User: A lone tyrosine stands out among the acids and methionines of this site on Hydrogenase 3 maturation protease.
The target sequence is MTDVLLCVGNSMMGDDGAGPLLAEKCAAAPKGNWVVIDGGSAPENDIVAIRELRPTRLLIVDATDMGLNPGEIRIIDPDDIAEMFMMTTHNMPLNYLIDQLKEDIGEVIFLGIQPDIVGFYYPMTQPIKDAVETVYQRLEGWEGNGGFAQLAVEEE
The starting minibinder is SLLELKRSKLAPDLANKKFKKKQLKEAIANGDSDEKVRKYRKYVAIAKRQVRRTKAKIAELEAAQ

Predicted structure:
């Protein structure tokens, strides 16, 4: 069984660096048995590499504006990504990637981290650093949705 | 400034909310499936929440000036 973790984001854009930070943590100290790919802001370039690994499970982590408090973490239905991110900076490449891979991979999990500050040269905020650490720790012994809640219509 | 950054997000958030509401109205008018209408209601709810949070953050930052 091969588990792949695809980290998405732009480290130069404040909290949009959540995915790259997770990849950096995994590179420094591997957690669980995940094959980690830092997809950066162009994750569609990793489709061939992911397909060649023949993963049974693909976990995708990205900073995602869900209208929640900063640092909140939710599982998002991969089929909703196209509609939710129609007006974001990197949603079209990610939609393409998911469409290409979802028929070949038995389990595709999208994990969104709610950002606060997304802007050029802004530092990552502490709630997002804490959220990335939470996800990093959950990679050990990950089952199902990693104990994270699904994004609901009525989130408060 | 952070205030300017948050202010610049409001217009795109409002446009997205307007677009999602239009999609929902069209889906209902066209008699689309209950499943599709339910998805569009979800997207409208998310868009409303995004606008609400952006406005609240702007107000918070303005009060702190």
């Amino acid at each position: 069984m091969t588990d792949v973790l695809l980290c998405v984001g732009n480290s130069m854009m404040g909290d949009d660096g959540a995915g790259p930070l997770l990849a950096e943590k995994c590179a420094a100290a591997p957690k669980g048995n995940w094959v980690v790919i830092d997809g950066g802001s162009a994750p569609e370039n990793d489709i061939v590499a992911i397909r060649e690994l023949r993963p049974t499970r693909l976990l995708i982590v990205d900073a995602t504006d869900m209208g929640l408090n900063p640092g909140e973490i939710r599982i998002i239905d991969p089929d909703d990504i196209a509609e939710m991110f129609m007006m974001t900076t990197h949603n079209m490449p990610l939609n393409y990637l998911i469409d290409q891979l979802k028929e070949d991979i038995g389990e595709v999990i999208f994990l969104g981290i709610q950002p606060d500050i997304v802007g050029f040269y802004y530092p990552m905020t502490q709630p997002i650093k804490d959220a990335v650490e939470t996800v990093y720790q959950r990679l050990e012994g990950w089952e199902g949705n990693g104990g994270f809640a699904q994004l609901a219509v009525e989130e408060e | 400034s952070l205030l300017e950054l948050k202010r610049s997000k409001l217009a795109p958030d409002l446009a997205n909310k307007k677009f999602k509401k239009k999609q929902l109205k069209e889906a209902i008018a066209n008699g689309d499936s209950d499943e599709k209408v339910r998805k569009y209601r979800k997207y409208v709810a998310i868009a409303k929440r995004q606008v609400r949070r952006t406005k609240a953050k702007i107000a918070e930052l303005e009060a702190a000036q």
How do they meet?

Model: That tyrosine, the target's Tyr122, lies in a loop against the start of the binder's first helix. The second helix reaches the target's helical stretch around Asp80 and its loop from Asp65 to Asn69. Every structure and binding effect here is computed, and none is measured.

User: Does binding get better or worse with serine 1 to leucine and leucine 5 to tryptophan?

Model: Far worse, by prediction. At the binder's tip, Ser1 hydrogen-bonds through its backbone to the target's Tyr122, while Leu5 rests against that ring and Gly119. Tryptophan may be too bulky, but the candidate has no reliable pose to check.

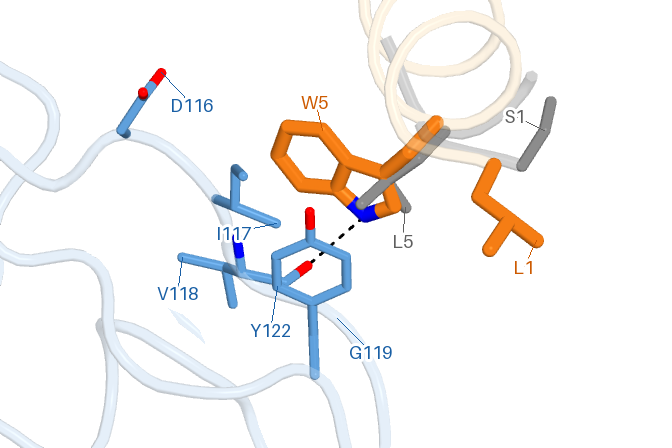
Serine 1 to leucine and leucine 5 to tryptophan near Gly119 and Tyr122, with old side chains gray, new ones orange and target residues blue. Each close-up shows one of several predicted models, with close polar atoms joined by dashes; the discussion ignores those that don't recur across predictions.

User: With leucine 5 to glutamine and lysine 20 to tyrosine, is binding tighter or looser than the incumbent's?

Model: Much looser, the prediction says, and placement is uncertain. Glutamine makes a greasy contact polar, while tyrosine replaces a first-helix lysine that hydrogen-bonds to the target's Glu83 backbone. Either could be responsible.

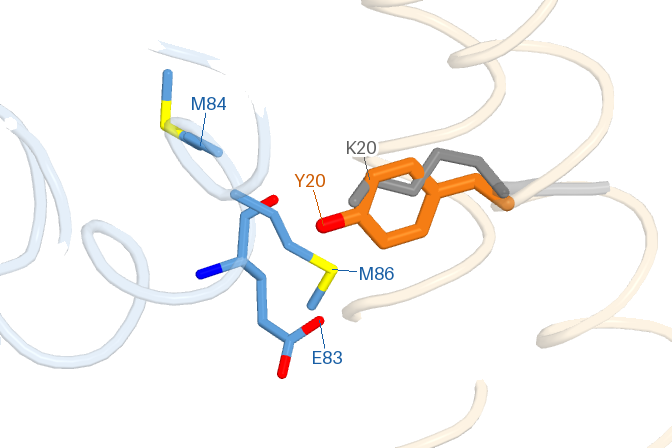
Lysine 20 to tyrosine, overlaid on the earlier pose, near the target's Glu83 and Met86.

User: Is leucine 2 to phenylalanine with arginine 53 to phenylalanine an upgrade or a downgrade?

Model: A predicted downgrade. The binder's Phe2 keeps leucine's contact with the target's Ile117 but loses the backbone bond to Tyr122. On the second helix, Phe53 still covers the target's Gly67 and Asn69, without arginine's hydrogen bonds to them.

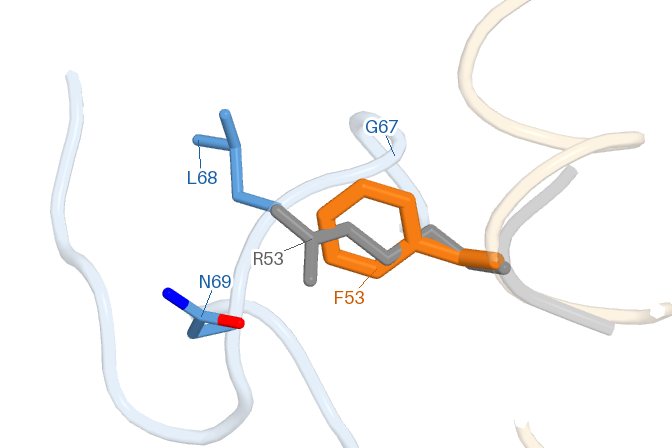
Arginine 53 to phenylalanine beside the target's Gly67, Leu68 and Asn69.

User: Does lysine 6 to histidine with arginine 53 to isoleucine bring stronger binding?

Model: No, predicted binding weakens sharply, with no dependable pose. The binder's first-helix Lys6 forms a salt bridge and a hydrogen bond with the target's Asp116. Histidine, shorter and mostly neutral, is probably a poor substitute, and isoleucine cannot supply arginine's hydrogen bonds.

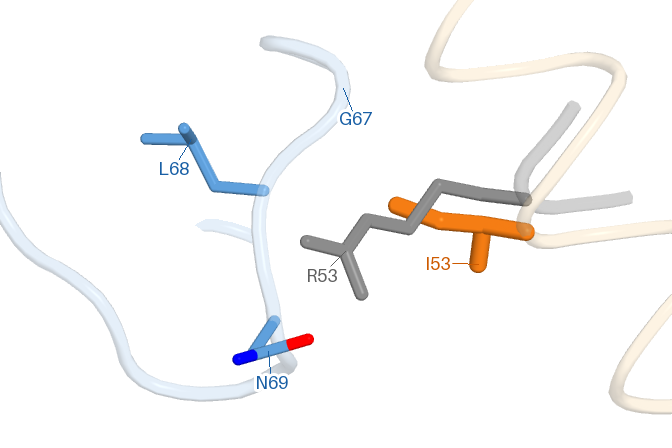
Arginine 53 to isoleucine near the target's Gly67, Leu68 and Asn69.

User: What do tyrosine 43 to phenylalanine and isoleucine 46 to glutamate do to binding?

Model: They weaken it greatly in the model, leaving the pose unresolved. Both sit on the second helix. Phenylalanine lacks the hydroxyl that bonds to the target's Asp80, and glutamate puts a charge where isoleucine meets the target's nonpolar Met84.

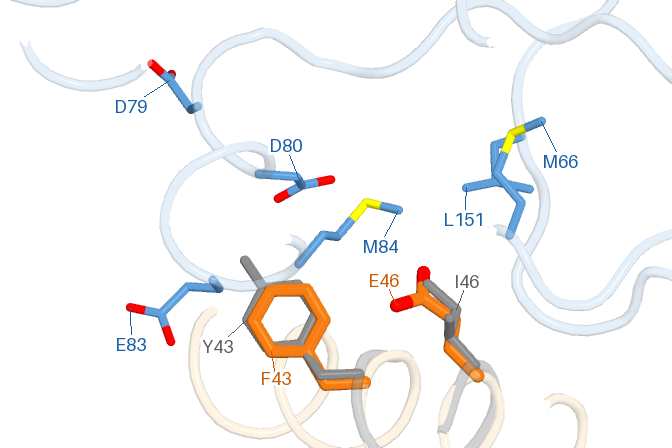
Tyrosine 43 to phenylalanine and isoleucine 46 to glutamate, overlaid on the earlier pose, near the target's Asp80 and Met84.

User: Do leucine 2 to asparagine and lysine 20 to proline make a stronger binder or a weaker one?

Model: A far weaker one is predicted, with no trustworthy placement. Asparagine offers little nonpolar surface to the target's Ile117. Proline cannot make lysine's bond to the target's Glu83 and may also kink the first helix.

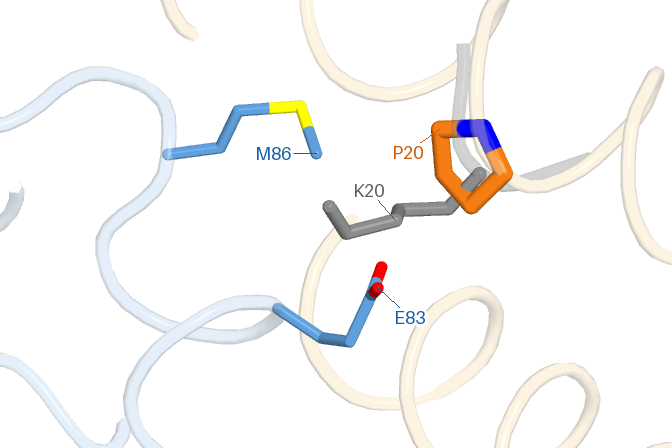
Lysine 20 to proline, overlaid on the earlier pose, near the target's Glu83 and Met86.

User: Is binding better or worse with lysine 42 to serine and glutamine 50 to leucine?

Model: Most likely neither, by prediction. On the second helix, Ser42 gives up a salt bridge to the target's Asp80, but the binder's Lys39 takes it up. Leu50 trades a hydrogen bond to the target's Asp65 backbone for contact with Met66. These exchanges may cancel, and the incumbent stays.

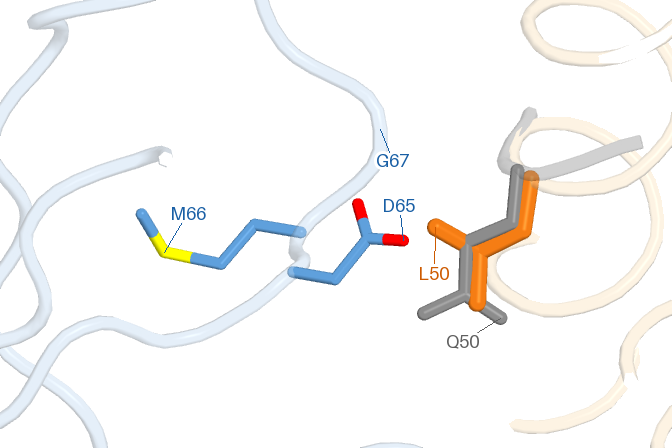
Glutamine 50 to leucine beside the target's Asp65 and Met66.

User: Do lysine 18 to alanine and valine 44 to alanine tighten or loosen binding?

Model: Neither; modelled binding is about the same. These positions, one on each helix, make no lasting contact with the target before or after. The starting design remains the incumbent.

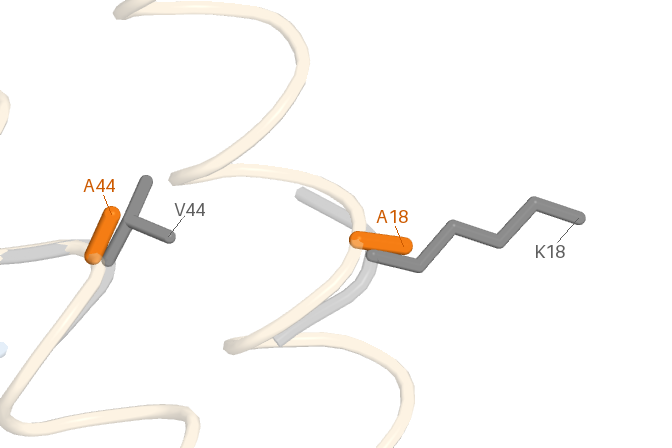
Lysine 18 to alanine and valine 44 to alanine, with no target residue close enough to draw.

User: Is glutamine 23 to arginine with lysine 39 to arginine an upgrade or a downgrade?

Model: A predicted upgrade, and both mutations carry forward. The old side chains, one per helix, only graze the target's Glu83 and Asp80. Now Arg23 forms a salt bridge with Glu83 and leans on Met86, while Arg39 bridges to Asp80. Arginine's long reach and broad charged tip plausibly suit this acidic helix.

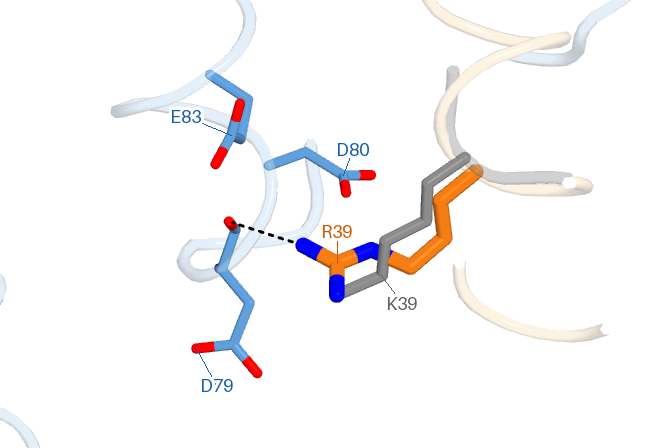
Lysine 39 to arginine near the target's Asp79, Asp80 and Glu83.

User: Does leucine 5 to phenylalanine with arginine 49 to glutamate beat this new incumbent?

Model: No, computed binding falls steeply. The binder's Phe5 loses contact with the target's Tyr122. On the second helix, Arg49 bonds to the backbone of the target's Met66 and Val153 and lies against Gly67, Leu68 and Glu155. Glutamate keeps only Gly67, probably because it cannot donate to backbone carbonyls.

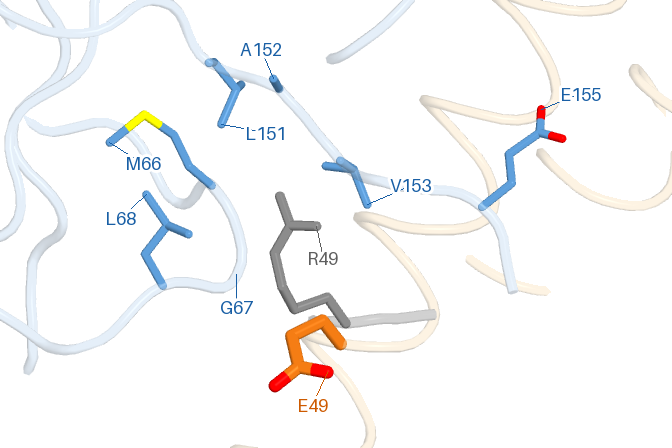
Arginine 49 to glutamate among the target's Met66, Gly67, Val153 and Glu155.

User: What do isoleucine 46 to methionine and arginine 53 to tyrosine do?

Model: They greatly weaken predicted binding. The binder's Met46 keeps the target's Met66, Met84 and Leu151 and adds Val153. Tyr53, however, leaves the target's Gly67 to Asn69 stretch for Pro70 and Asp116, and the binder's Gln50 loses its hydrogen bond. Those losses may outweigh the added contacts.

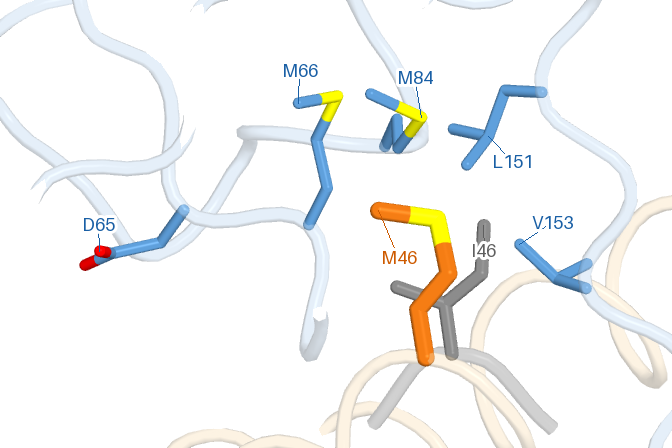
Isoleucine 46 to methionine among the target's Met66, Met84, Leu151 and Val153.

User: Stronger or weaker with asparagine 16 to methionine and tyrosine 43 to lysine?

Model: Much weaker in the model, with no settled pose. The binder's first-helix Asn16 touches the target's Met87, and Tyr43 spans the target's Asp80, Glu83 and Met84. Lysine matches those acids in charge but may miss the ring's broad packing.

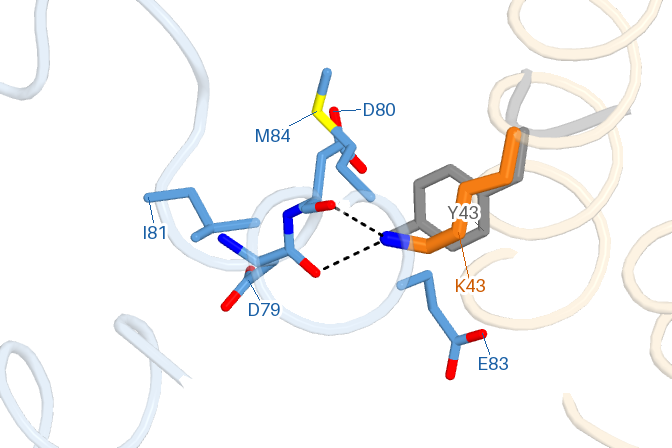
Tyrosine 43 to lysine near the target's Asp80, Glu83 and Met84.

User: Does binding improve or worsen with leucine 5 to glutamine and arginine 23 to lysine?

Model: It is predicted to worsen greatly. The binder's Gln5 leaves the target's Tyr122 and just brushes Val118 and Gly119. Lys23 holds neither the target's Glu83 nor Met86, suggesting that charge alone does not reproduce arginine's contacts.

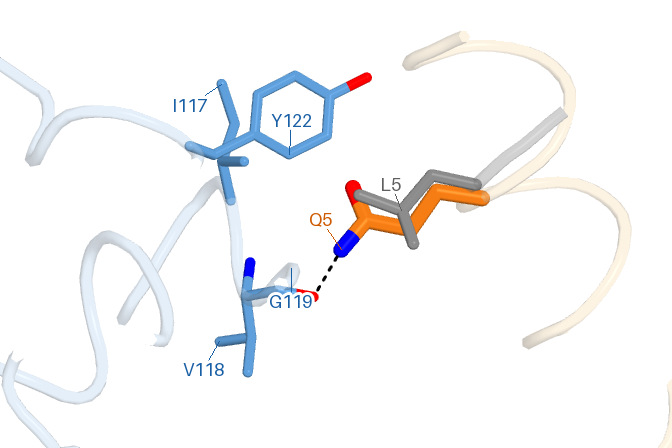
Leucine 5 to glutamine near the target's Val118, Gly119 and Tyr122.

User: Tighter or looser with lysine 6 to serine and arginine 23 to glutamine?

Model: Far looser, as computed. The binder's Ser6 no longer reaches the target's Asp116, and Gln23 merely skims Glu83. The binder's Lys57 picks up Asp116, apparently without making up for the lost salt bridges.

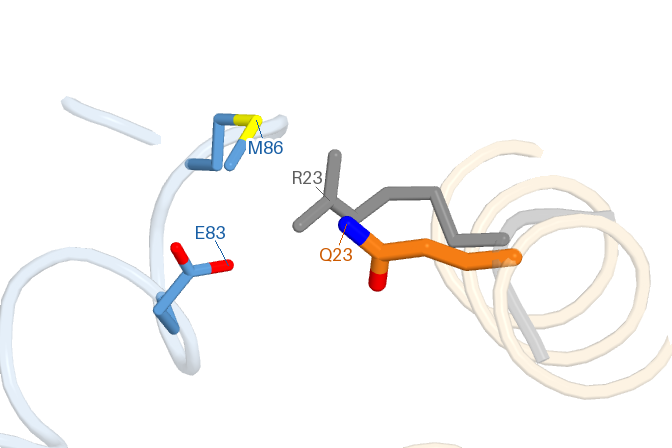
Arginine 23 to glutamine near the target's Glu83 and Met86.

User: Upgrade or downgrade for lysine 6 to tyrosine with tyrosine 43 to asparagine?

Model: A large predicted downgrade, with no credible pose. Tyrosine removes the charge facing the target's Asp116, and asparagine is probably too small to cover the target's Asp80, Glu83 and Met84.

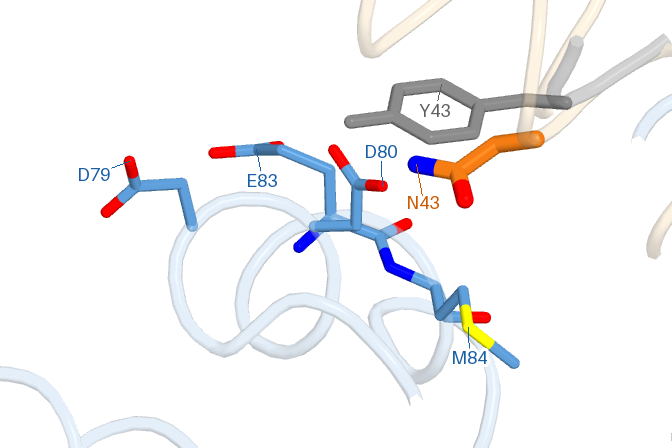
Tyrosine 43 to asparagine near the target's Asp80, Glu83 and Met84.

User: Does leucine 2 to tyrosine with phenylalanine 19 to tyrosine bring stronger binding?

Model: No, modelled binding weakens. The binder's Tyr2 keeps the target's Ile117 and gains a hydrogen bond to Asp116. Further along the first helix, Tyr19 loses phenylalanine's hold on the target's Met86 and Met87, perhaps because a hydroxyl suits those nonpolar neighbours poorly.

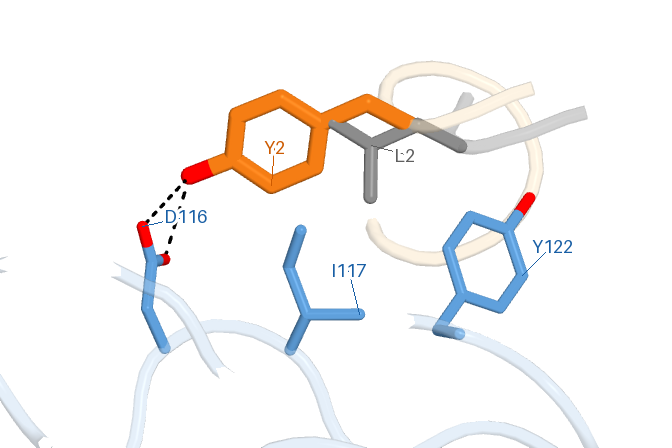
Leucine 2 to tyrosine near the target's Asp116, Ile117 and Tyr122.

User: What do alanine 15 to isoleucine and arginine 53 to leucine do?

Model: They weaken predicted binding greatly. First-helix position 15 hardly reaches the target's Met87 either way. The binder's Leu53 still touches the target's Gly67 and Leu68 but makes no hydrogen bonds, and neighbouring Arg49 loses the target's Leu68 and Glu155.

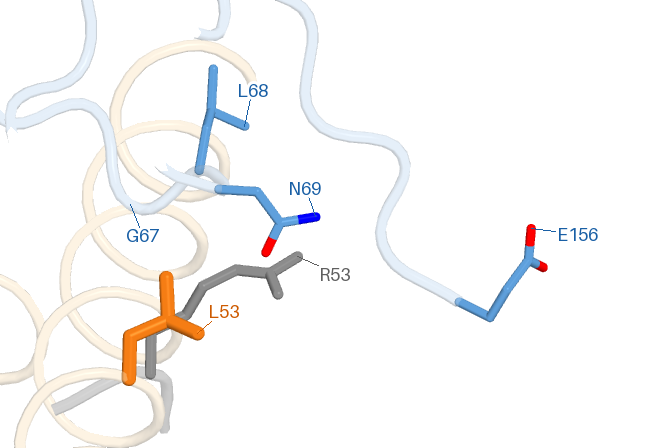
Arginine 53 to leucine near the target's Gly67, Leu68 and Asn69.

User: Stronger or weaker with proline 12 to methionine and arginine 53 to methionine?

Model: Stronger, by prediction, so both carry forward. The binder's Met12 grazes the target's Met87, which proline does not contact, and may steady the first helix. Met53 rests on the target's Gly67 and Asn69 without arginine's hydrogen bonds, so those appear dispensable; a flexible, unbranched chain may be what fits. The binder's Arg49 gains a bond to the target's Ala152 backbone, and Lys57 bridges to Asp116. Neither mutation can be credited alone.

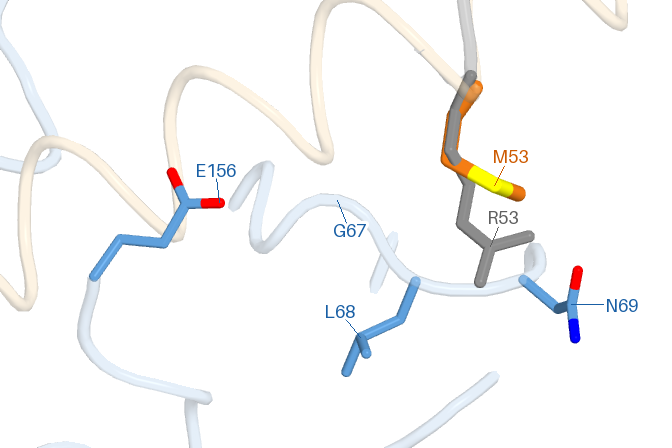
Arginine 53 to methionine near the target's Gly67, Leu68 and Asn69.

User: Which design is best overall?

Model: That candidate, carrying Met12, Arg23, Arg39 and Met53. It is predicted to bind far better than the start, with a confidently modelled interface.
Its sequence is SLLELKRSKLAMDLANKKFKKKRLKEAIANGDSDEKVRRYRKYVAIAKRQVRMTKAKIAELEAAQ

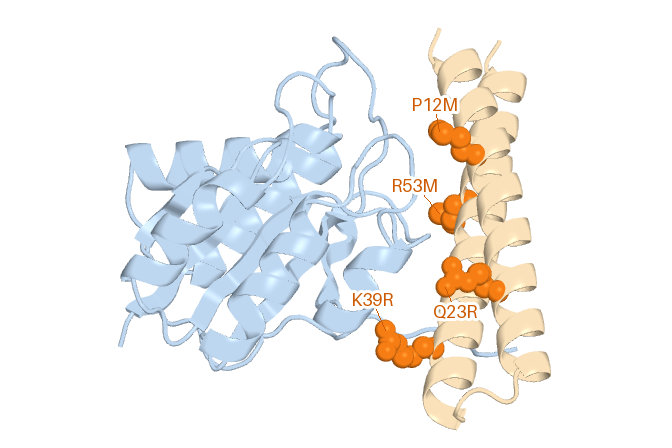
The final complex, target pale blue and binder pale orange, with side chains that differ from the start as orange spheres.

User: What does this target want from a binder?

Model: Since mutations come in pairs, individual preferences are inferences. The predictions favor positive side chains facing the target's acids: the binder's Lys6 and Lys57 at Asp116, Lys9 at Asp65, and Arg39 at Asp80. Arg23 belongs to the favored set too, though it is not among the final model's steady contacts.

They also favor nonpolar packing, with the binder's Leu2 on the target's Ile117, Leu5 on Tyr122, Phe19 on Met86, and Ile46 among Met66, Met84 and Val153. The binder's Tyr43 offers both a ring and a hydroxyl to Asp80, Arg49 donates hydrogen bonds to the target's backbone, and position 53 does best with methionine or arginine.

They disfavor aromatic or polar replacements for the binder's Leu5, loss of charge at 6, proline at 20, replacing Tyr43, acids at 46 or 49, and rings or branched nonpolar side chains at 53.